# Mutating a minibinder against a RadC-like JAB domain protein

The target was a RadC-like JAB domain-containing protein from Rathayibacter.

Target sequence: MTTERHHPLDPPESDTMTTLDHAAPAPHLDTPLLNAPLLNDRELRERVSSLIGPAYRRALWPIFLDRDGVQLPILYPVDGLPVHPDEEKTERIVAILAKAVAHQDVGSIAFALERPGRAFLGATDRVLARHLAAACHRRAIPLRALLLVHDEGVRVVAATEYAAATT

Starting binder sequence: MEEKIKKEAKELLKELGLDDVDFKVDIKKSNGRIKATLYDEDGNFIFSQRYYKKKNFSGPTYVIVAYYLKKEFKKVFEED

Backbone model:
């Protein structure tokens, strides 16, 4: 599965949702999965694995869930994310997301951090995660989960893995 | 129905600062997929995405939001 994640033809913006088009079986068999709430970490991990797959580059993927936990079909990555994340830029990203969905029935946001490497959060990953969580908190946006998309797959990250060691 | 969808799309475009954008929805044959496409006032292609057709699908909403994200994320990193 991972070896086919070569992008000699980065999809144009028109094909950002191609995974949703291609992930569906025959037309109509995937309707329950598209409309099913993502009620637990396993379901969320599986959805992210299906849409994004193992890492081949560095990107941050916002995932919008409605108040029932059903994913909105808005999927567009933050490309060009620097290795050393800036809290100001992270706040701007979250502000953009909030404005983009202000009129949608969004209950929470999840983030999938895609980057090559192992399944363990590095120091810069933890700083980015903390900045994202703080920005969501300041804006009263429920952070549903953070996921790490790495060389071998996708895992859900527990908040304790990136929380600062403060009292 | 169709006029309500167009009105809602225009309101969303205005809210997001995309006043000079129009849209078109194409249905892909045999698979129930919808391609939603944005054009400028002169008819030039800007952006599009594909979705599975659903009952009550408000097709232009999601392509407008995705295009907005594309524009705004680019700005965040162009200032460096």
């Amino acid at each position: 599965m991972t070896t086919e994640r070569h992008h000699p033809l980065d999809p144009p913006e028109s094909d950002t949702m191609t995974t949703l088009d291609h992930a569906a079986p025959a037309p109509h068999l995937d309707t329950p999965l598209l409309n099913a709430p993502l009620l637990n970490d396993r379901e969320l991990r599986e959805r992210v694995s299906s849409l994004i797959g193992p890492a081949y580059r560095r990107a941050l993927w916002p995932i919008f869930l409605d108040r029932d936990g059903v994913q909105l079909p808005i999927l567009y990555p933050v490309d060009g994310l620097p290795v050393h994340p800036d809290e100001e830029k992270t706040e701007r990203i979250v502000a953009i997301l909030a404005k983009a969905v202000a009129h949608q029935d969004v209950g929470s946001i999840a983030f999938a951090l895609e980057r090559p490497g192992r399944a363990f959060l590095g120091a810069t990953d933890r700083v980015l995660a903390r900045h994202l969580a703080a920005a969501c908190h300041r804006r009263a946006i429920p952070l549903r989960a953070l996921l790490l998309v790495h060389d071998e797959g996708v895992r859900v990250v527990a908040a304790t893995e990136y929380a600062a060691a403060t009292t | 129905m169709e006029e309500k969808i167009k009105k809602e799309a225009k309101e969303l475009l205005k809210e997001l600062g995309l006043d000079d954008v129009d849209f078109k929805v194409d249905i892909k044959k045999s698979n129930g997929r919808i391609k939603a496409t944005l054009y400028d006032e002169d008819g030039n292609f800007i952006f599009s995405q594909r979705y599975y057709k659903k009952k009550n699908f408000s097709g232009p909403t999601y392509v407008i939001v995705a295009y907005y994200l594309k524009k705004e994320f680019k700005k965040v990193f162009e200032e460096d």

All structures and binding effects described here were predicted, and none were measured.

1. The first mutant changed the binder's glutamate 72 to arginine and phenylalanine 77 to tyrosine, both in helix 2. Glu72 had touched target Ile96, while Phe77 lay against target Val78, Leu81, Pro82, Lys89 and Ile93. Modelled with the target, the mutant seemed a far weaker binder than the starting design, which remained the current lead. No reliable binding arrangement emerged. Either the charge reversal or a hydroxyl in a largely nonpolar site could have been responsible.

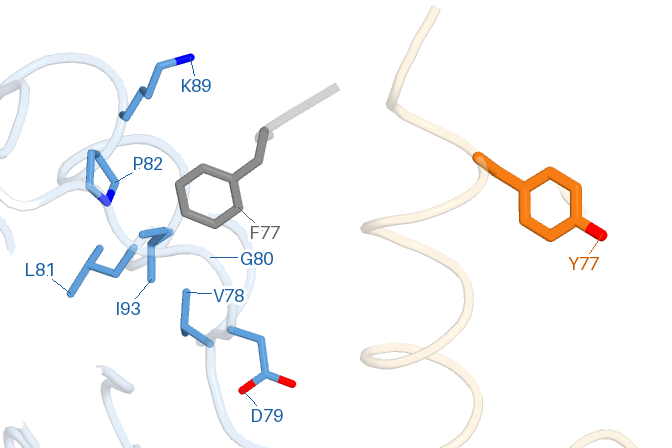
Phenylalanine 77 to tyrosine, overlaid on the earlier pose, with the old side chain gray, the new one orange and target residues, including Val78, Leu81 and Ile93, blue. These views use one predicted model apiece and draw its polar contacts as dashes; the text goes by what most predictions agree on, which may be fewer bonds.

2. Next came serine 30 to alanine in strand 1 and serine 48 to glutamate in strand 3. Neither serine had touched the target consistently. The predicted verdict was a severely impaired binder. It could not be placed with confidence, and the contacts offered no explanation.

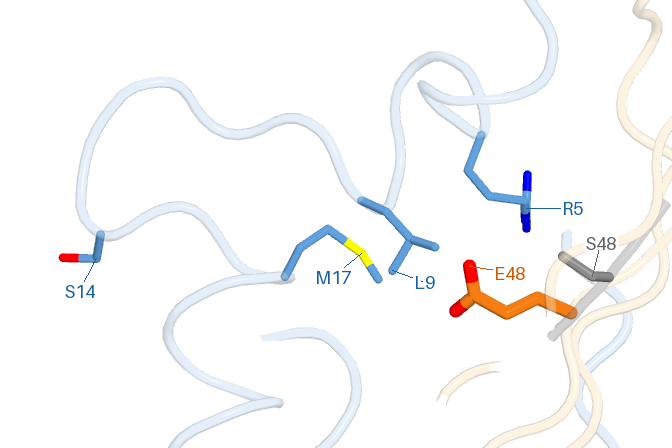
Serine 48 to glutamate, with target Arg5, Leu9, Ser14 and Met17.

3. In helix 2, tyrosine 68 to glycine was paired with phenylalanine 77 to isoleucine. Tyr68 had rested on target Lys99 and Ala100, and Phe77 on the patch around target Val78. Predicted binding deteriorated sharply versus the current lead, leaving no trustworthy pose. Glycine removes a packing side chain and tends to destabilize helices, while isoleucine branches close to the backbone, so both were plausible causes.

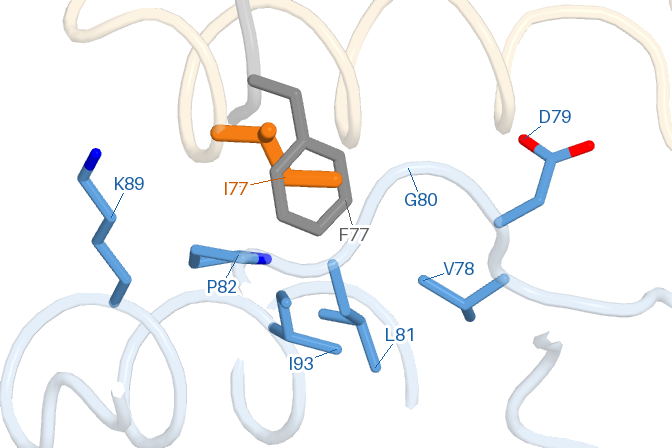
Phenylalanine 77 to isoleucine, with target Val78, Leu81, Pro82 and Ile93.

4. This mutant changed tyrosine 51 to phenylalanine and tyrosine 52 to tryptophan in strand 3. Tyr51 had contacted target Pro73, and Tyr52 target Leu20 and Leu34. In the modelled complex it appeared to bind more strongly, and it became the current lead. Phe51 kept target Pro73, while Trp52 covered target Leu34, Gln71 and Pro73 and hydrogen-bonded to Asn35. The binder shifted, its Arg33 gaining a hydrogen bond to the target's Leu29 backbone and its Lys54 a salt bridge to target Asp66. Tryptophan's broad ring and NH donor probably suited this partly polar surface, although the two mutations were not tested separately.

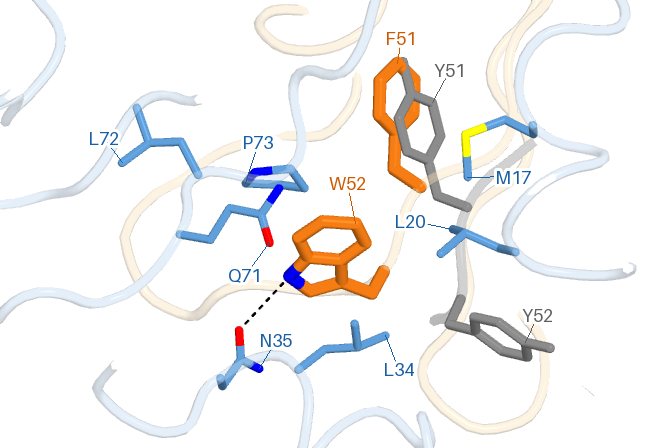
Tyrosine 52 to tryptophan and tyrosine 51 to phenylalanine, with target Leu34, Asn35, Gln71 and Pro73.

5. Two loop mutations followed, lysine 55 to tyrosine and phenylalanine 57 to methionine. Lys55 had no lasting contact, whereas Phe57 leaned on target Pro73. The computed verdict was a greatly impaired binder. In an altered pose, Tyr55 took up target Pro73, Met57 found no steady partner, and Trp52 lost target Leu34 and Asn35. The new tyrosine may have drawn the loop into a less favorable arrangement.

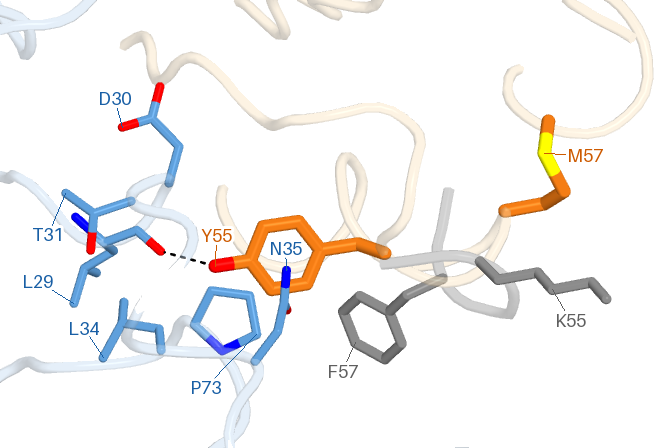
Lysine 55 to tyrosine and phenylalanine 57 to methionine, with the old binder overlaid on the new pose and target Leu34, Asn35 and Pro73 shown.

6. Phenylalanine 51 to tryptophan in strand 3 came with threonine 61 to lysine in helix 2. Phe51 had sat on target Pro73, and Thr61 only grazed target Gln104. Binding was predicted to deteriorate versus the current lead. Lys61 remained peripheral, and Trp51 added target Ala24 and Leu75, but the hydrogen bonds from binder Arg33 and Trp52 to target Leu29 and Asn35 disappeared. The larger ring perhaps gained its contacts at its neighbors' expense.

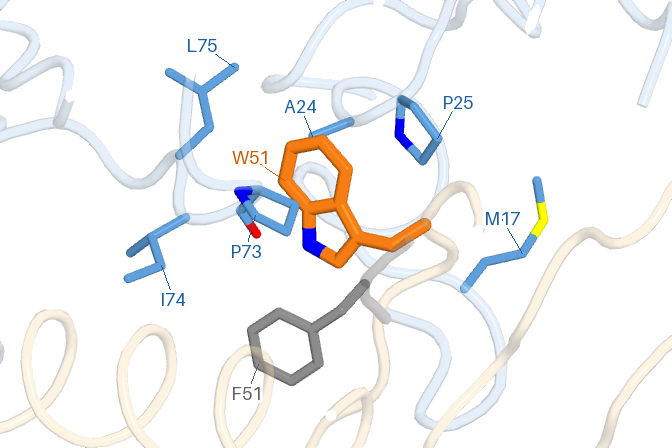
Phenylalanine 51 to tryptophan, with target Ala24, Pro73 and Leu75.

7. The next mutant combined aspartate 42 to tyrosine, in a loop without steady target contact, and lysine 70 to glycine, where helix 2 met target Tyr76. Modelled in complex, it looked a far weaker binder. Neither new residue engaged the target. The binder moved, bringing its Ala66 and Tyr67 onto target Tyr76 and taking its Phe51 and Tyr62 off target Pro73. Removing lysine's long side chain may have let the helix settle differently.

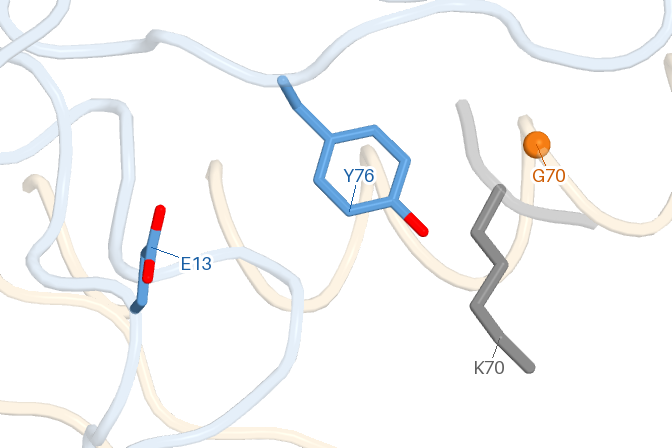
Lysine 70 to glycine, with target Glu13 and Tyr76.

8. Leucine 16 to methionine in helix 1 accompanied glutamate 72 to tyrosine in helix 2. The old residues had touched target Lys99 and Ile96, respectively. The prediction was a badly impaired binder, with no dependable pose. As in mutant 1, a negative charge was removed beside a target helix bearing Arg92 and Lys99. That might have mattered, but so might the loss of Leu16.

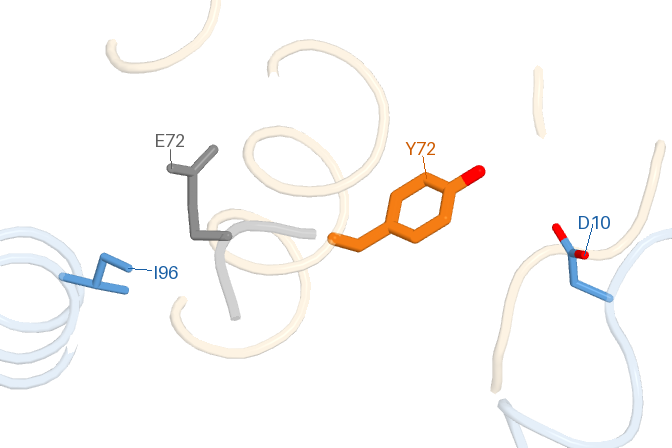
Glutamate 72 to tyrosine, overlaid on the earlier pose, with target Asp10 and Ile96.

9. Here the mutations were tryptophan 52 to tyrosine and, in the adjoining loop, lysine 54 to glycine. Trp52 had engaged target Leu34, Asn35, Gln71 and Pro73, while Lys54 paired with target Asp66 and lay along Val70, Leu72 and Pro73. Computed binding fell steeply versus the current lead. The pose changed, leaving Tyr52 on target Leu29 and Gly54 without a stable contact. Losing both the tryptophan ring and the salt bridge probably unmoored this segment.

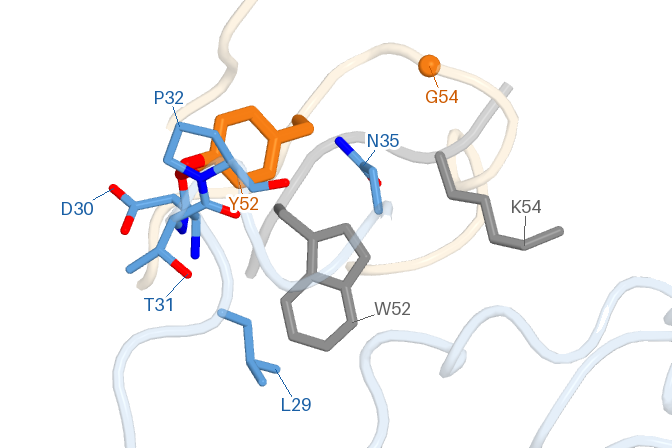
Tryptophan 52 to tyrosine and lysine 54 to glycine, with the old binder overlaid on the new pose and target Leu29, Thr31 and Asn35 shown.

10. Within strand 3, glutamine 49 to methionine was combined with tryptophan 52 to tyrosine. Gln49 had hydrogen-bonded to the target's Leu75 backbone, and Trp52 to target Asn35. In the model, this seemed a much weaker binder, and its placement was uncertain. Methionine cannot reproduce glutamine's hydrogen bonding, and tyrosine holds its donor differently from tryptophan, so both links may have been lost.

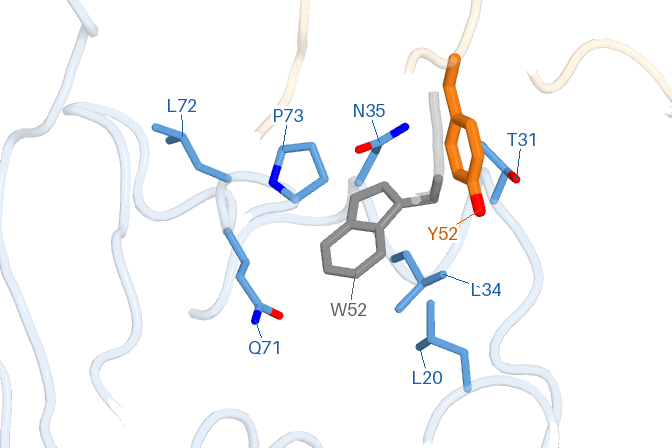
Tryptophan 52 to tyrosine, overlaid on the earlier pose, with target Leu34, Asn35 and Pro73.

11. This mutant changed phenylalanine 57 to methionine in the loop and phenylalanine 77 to leucine in helix 2. Phe57 had touched target Pro73, and Phe77 target Val78, Pro82 and Lys89. The predicted verdict was an improved binder, which became the current lead. Met57 stretched across target Leu72, Pro73 and Ile74, Leu77 nestled against target Val78 and Leu81, and binder Glu79 gained a backbone hydrogen bond to target Lys89. These nonaromatic chains may have fitted more easily than rigid rings. Neither earned sole credit, and Met57 had made no steady contact in mutant 5, suggesting that its surroundings mattered.

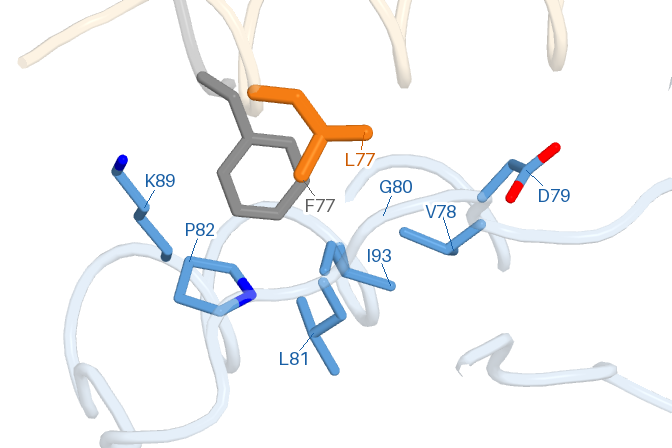
Phenylalanine 77 to leucine, with target Val78, Leu81, Pro82 and Lys89.

12. In helix 2, valine 65 to isoleucine was paired with phenylalanine 73 to leucine. Val65 had contacted target Ile74 and Ala100, while Phe73 spanned target Tyr76, Pro77, Val78, Ile96 and Leu97. Predicted binding held roughly steady, and the current lead was kept. Ile65 additionally reached target Gln104. Leu73 gave up target Pro77 and Leu97 but found Ile93, and binder Leu69 picked up target Leu97. This hydrophobic surface apparently accommodated modest changes by repacking.

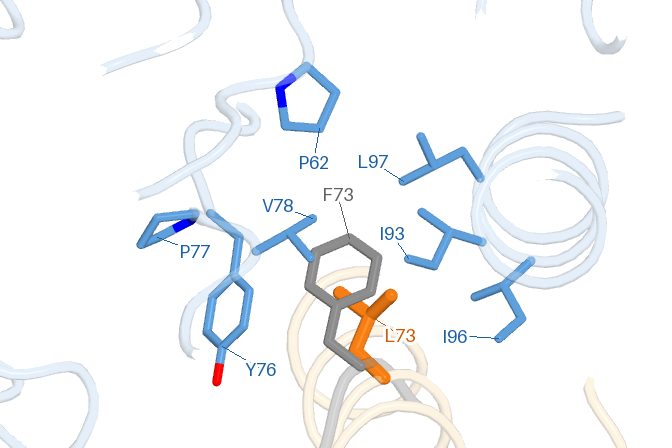
Phenylalanine 73 to leucine, with target Tyr76, Val78, Ile93, Ile96 and Leu97.

13. Next were phenylalanine 45 to methionine in a loop and glutamate 72 to aspartate in helix 2. Phe45 had only brushed target Pro11, and Glu72 lay against target Ile96. Modelled with the target, the mutant seemed a far weaker binder and had no convincing pose. Aspartate preserves the charge, so if position 72 was responsible, glutamate's length or greater preference for helices probably counted.

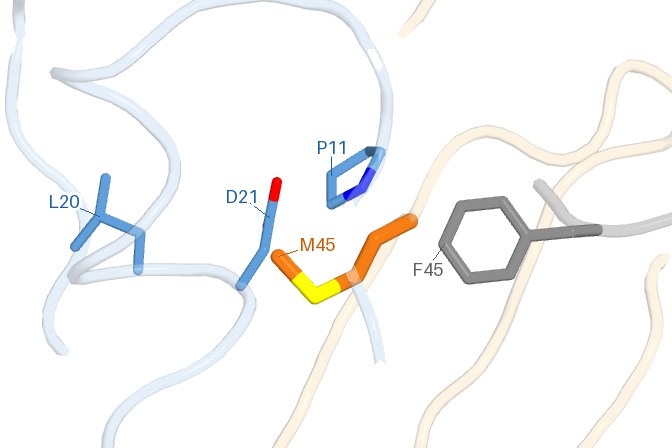
Phenylalanine 45 to methionine, overlaid on the earlier pose, with target Pro11, Leu20 and Asp21.

14. Arginine 33 to glutamate in strand 2 came with tryptophan 52 to phenylalanine. Arg33 had hydrogen-bonded to the target's Thr31 and Leu29 backbone, and Trp52 to target Asn35 alongside its packing. The computed verdict was an impaired binder. Glu33 scarcely reached target Leu29, while Phe52 retained target Leu34, Gln71, Leu72 and Pro73 but lacked the hydrogen bond. Binder Lys54 also lost some packing, and a new salt bridge from binder Lys35 to target Glu13 did not compensate. The missing hydrogen bonds were a likely cause.

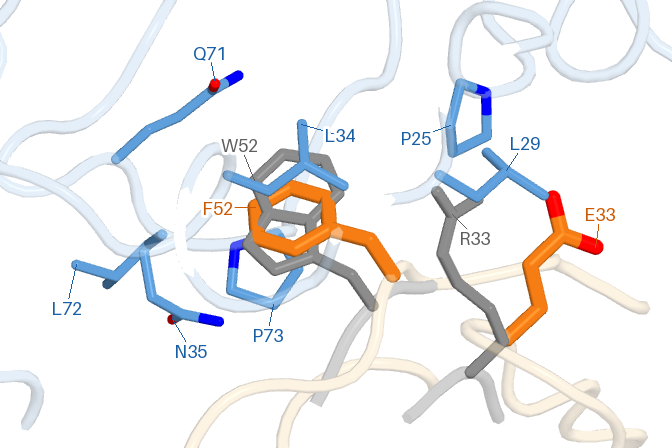
Tryptophan 52 to phenylalanine and arginine 33 to glutamate, with target Leu29, Leu34, Asn35 and Pro73.

15. Tryptophan 52 to tyrosine and lysine 54 to glycine recurred, now alongside Met57 and Leu77. Trp52 had engaged the patch around target Asn35, and Lys54 target Asp66 and Val70 through Pro73. Predicted binding deteriorated versus the current lead. The binder shifted, and both new residues made only glancing contacts. Binder Asn56 hydrogen-bonded to target Asp66, which might explain why the drop was smaller than for mutant 9.

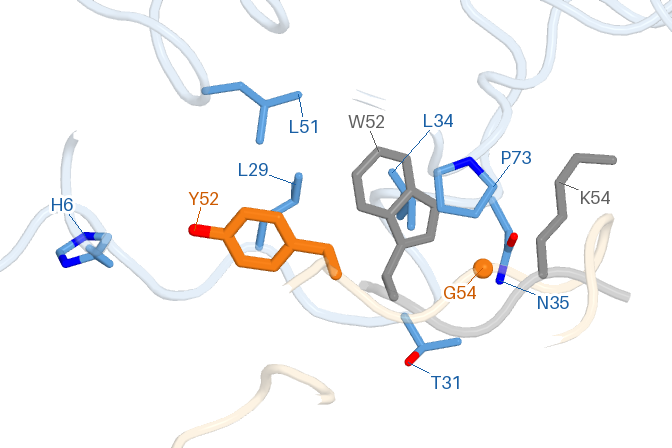
Tryptophan 52 to tyrosine and lysine 54 to glycine, with target Leu29, Leu34, Asn35 and Pro73.

16. This mutant changed lysine 53 to tyrosine in the loop and valine 65 to tyrosine in helix 2. Lys53 had made a backbone hydrogen bond to target Asn35, and Val65 touched target Ile74 and Ala100. In the modelled complex it appeared to bind more weakly. Tyr53 preserved the backbone bond, and Tyr65 added a hydrogen bond to target Gln104, but binder Leu16 and Leu69 lost target Lys99 and Ala100, respectively. The bulky ring at 65 may have wedged the surfaces apart.

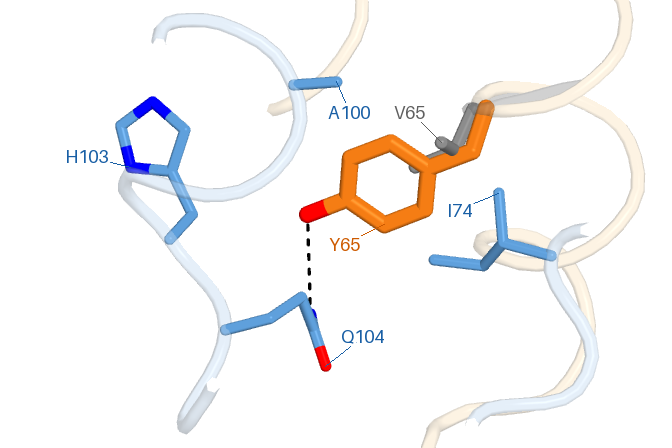
Valine 65 to tyrosine, with target Ile74, Ala100, His103 and Gln104.

17. In strand 3, phenylalanine 51 to aspartate was joined by tryptophan 52 to tyrosine. Both old rings had touched target Pro73, with Trp52 also engaging target Leu34, Asn35, Gln71 and Leu72. Predicted binding dropped far below that of the current lead. Asp51 had no steady partner, Tyr52 kept only target Leu34 and Pro73, and the displaced binder lost hydrogen bonds to target Leu29, Thr31 and Asn35. A short, charged side chain probably suited the proline surface poorly, compounding the loss of tryptophan.

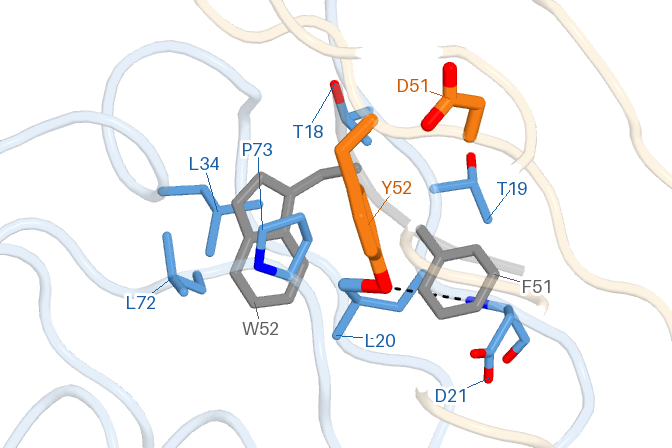
Tryptophan 52 to tyrosine and phenylalanine 51 to aspartate, with target Leu20, Leu34, Leu72 and Pro73.

The best design overall was mutant 11, which had a confidently modelled interface and was predicted to bind far better than the start. It carried tyrosine 51 to phenylalanine, tyrosine 52 to tryptophan, phenylalanine 57 to methionine and phenylalanine 77 to leucine.

Final binder sequence: MEEKIKKEAKELLKELGLDDVDFKVDIKKSNGRIKATLYDEDGNFIFSQRFWKKKNMSGPTYVIVAYYLKKEFKKVLEED

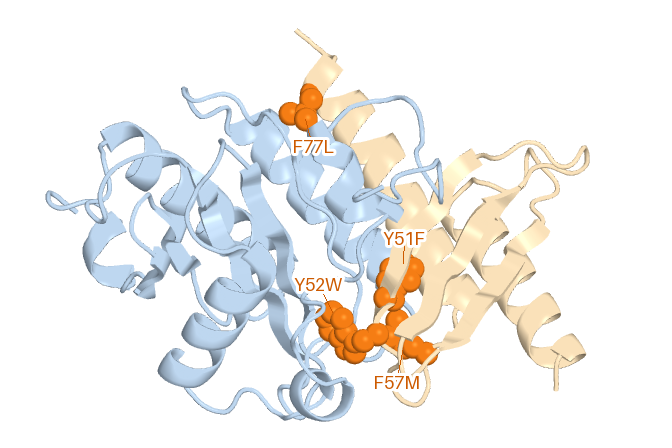
The whole final complex, with the target pale blue, the binder pale orange and the side chains that differ from the start as orange spheres.

The predictions favored a binder that combined packing around target Pro73 with polar links nearby. That meant phenylalanine at binder position 51, flexible methionine at 57, and tryptophan at 52, whose ring both packed and hydrogen-bonded to target Asn35. Every mutant that gave up Trp52 fared worse, though each carried another mutation. Long, basic side chains completed this region, with binder Arg33 reaching target Leu29 and Thr31, and binder Lys54 pairing with target Asp66.

Along helix 2, the predictions favored a mostly hydrophobic face against target Ile74, Tyr76, Val78, Leu81, Ile96 and Ala100. This included valine at binder position 65, phenylalanine at 73 and leucine at 77, with Tyr68, Leu69, Lys70 and Glu72 retained. Isoleucine at 65 together with leucine at 73 served about equally well.

The predictions disfavored mutants with glycine at binder positions 54, 68 or 70, tryptophan or aspartate at 51, tyrosine at 55 or 65, or any tested replacement for Glu72. Because mutations always came in pairs, these single-position preferences remained inferences. Across the series, new contacts seldom helped when they came at the cost of the hydrogen bonds to target Leu29 and Asn35.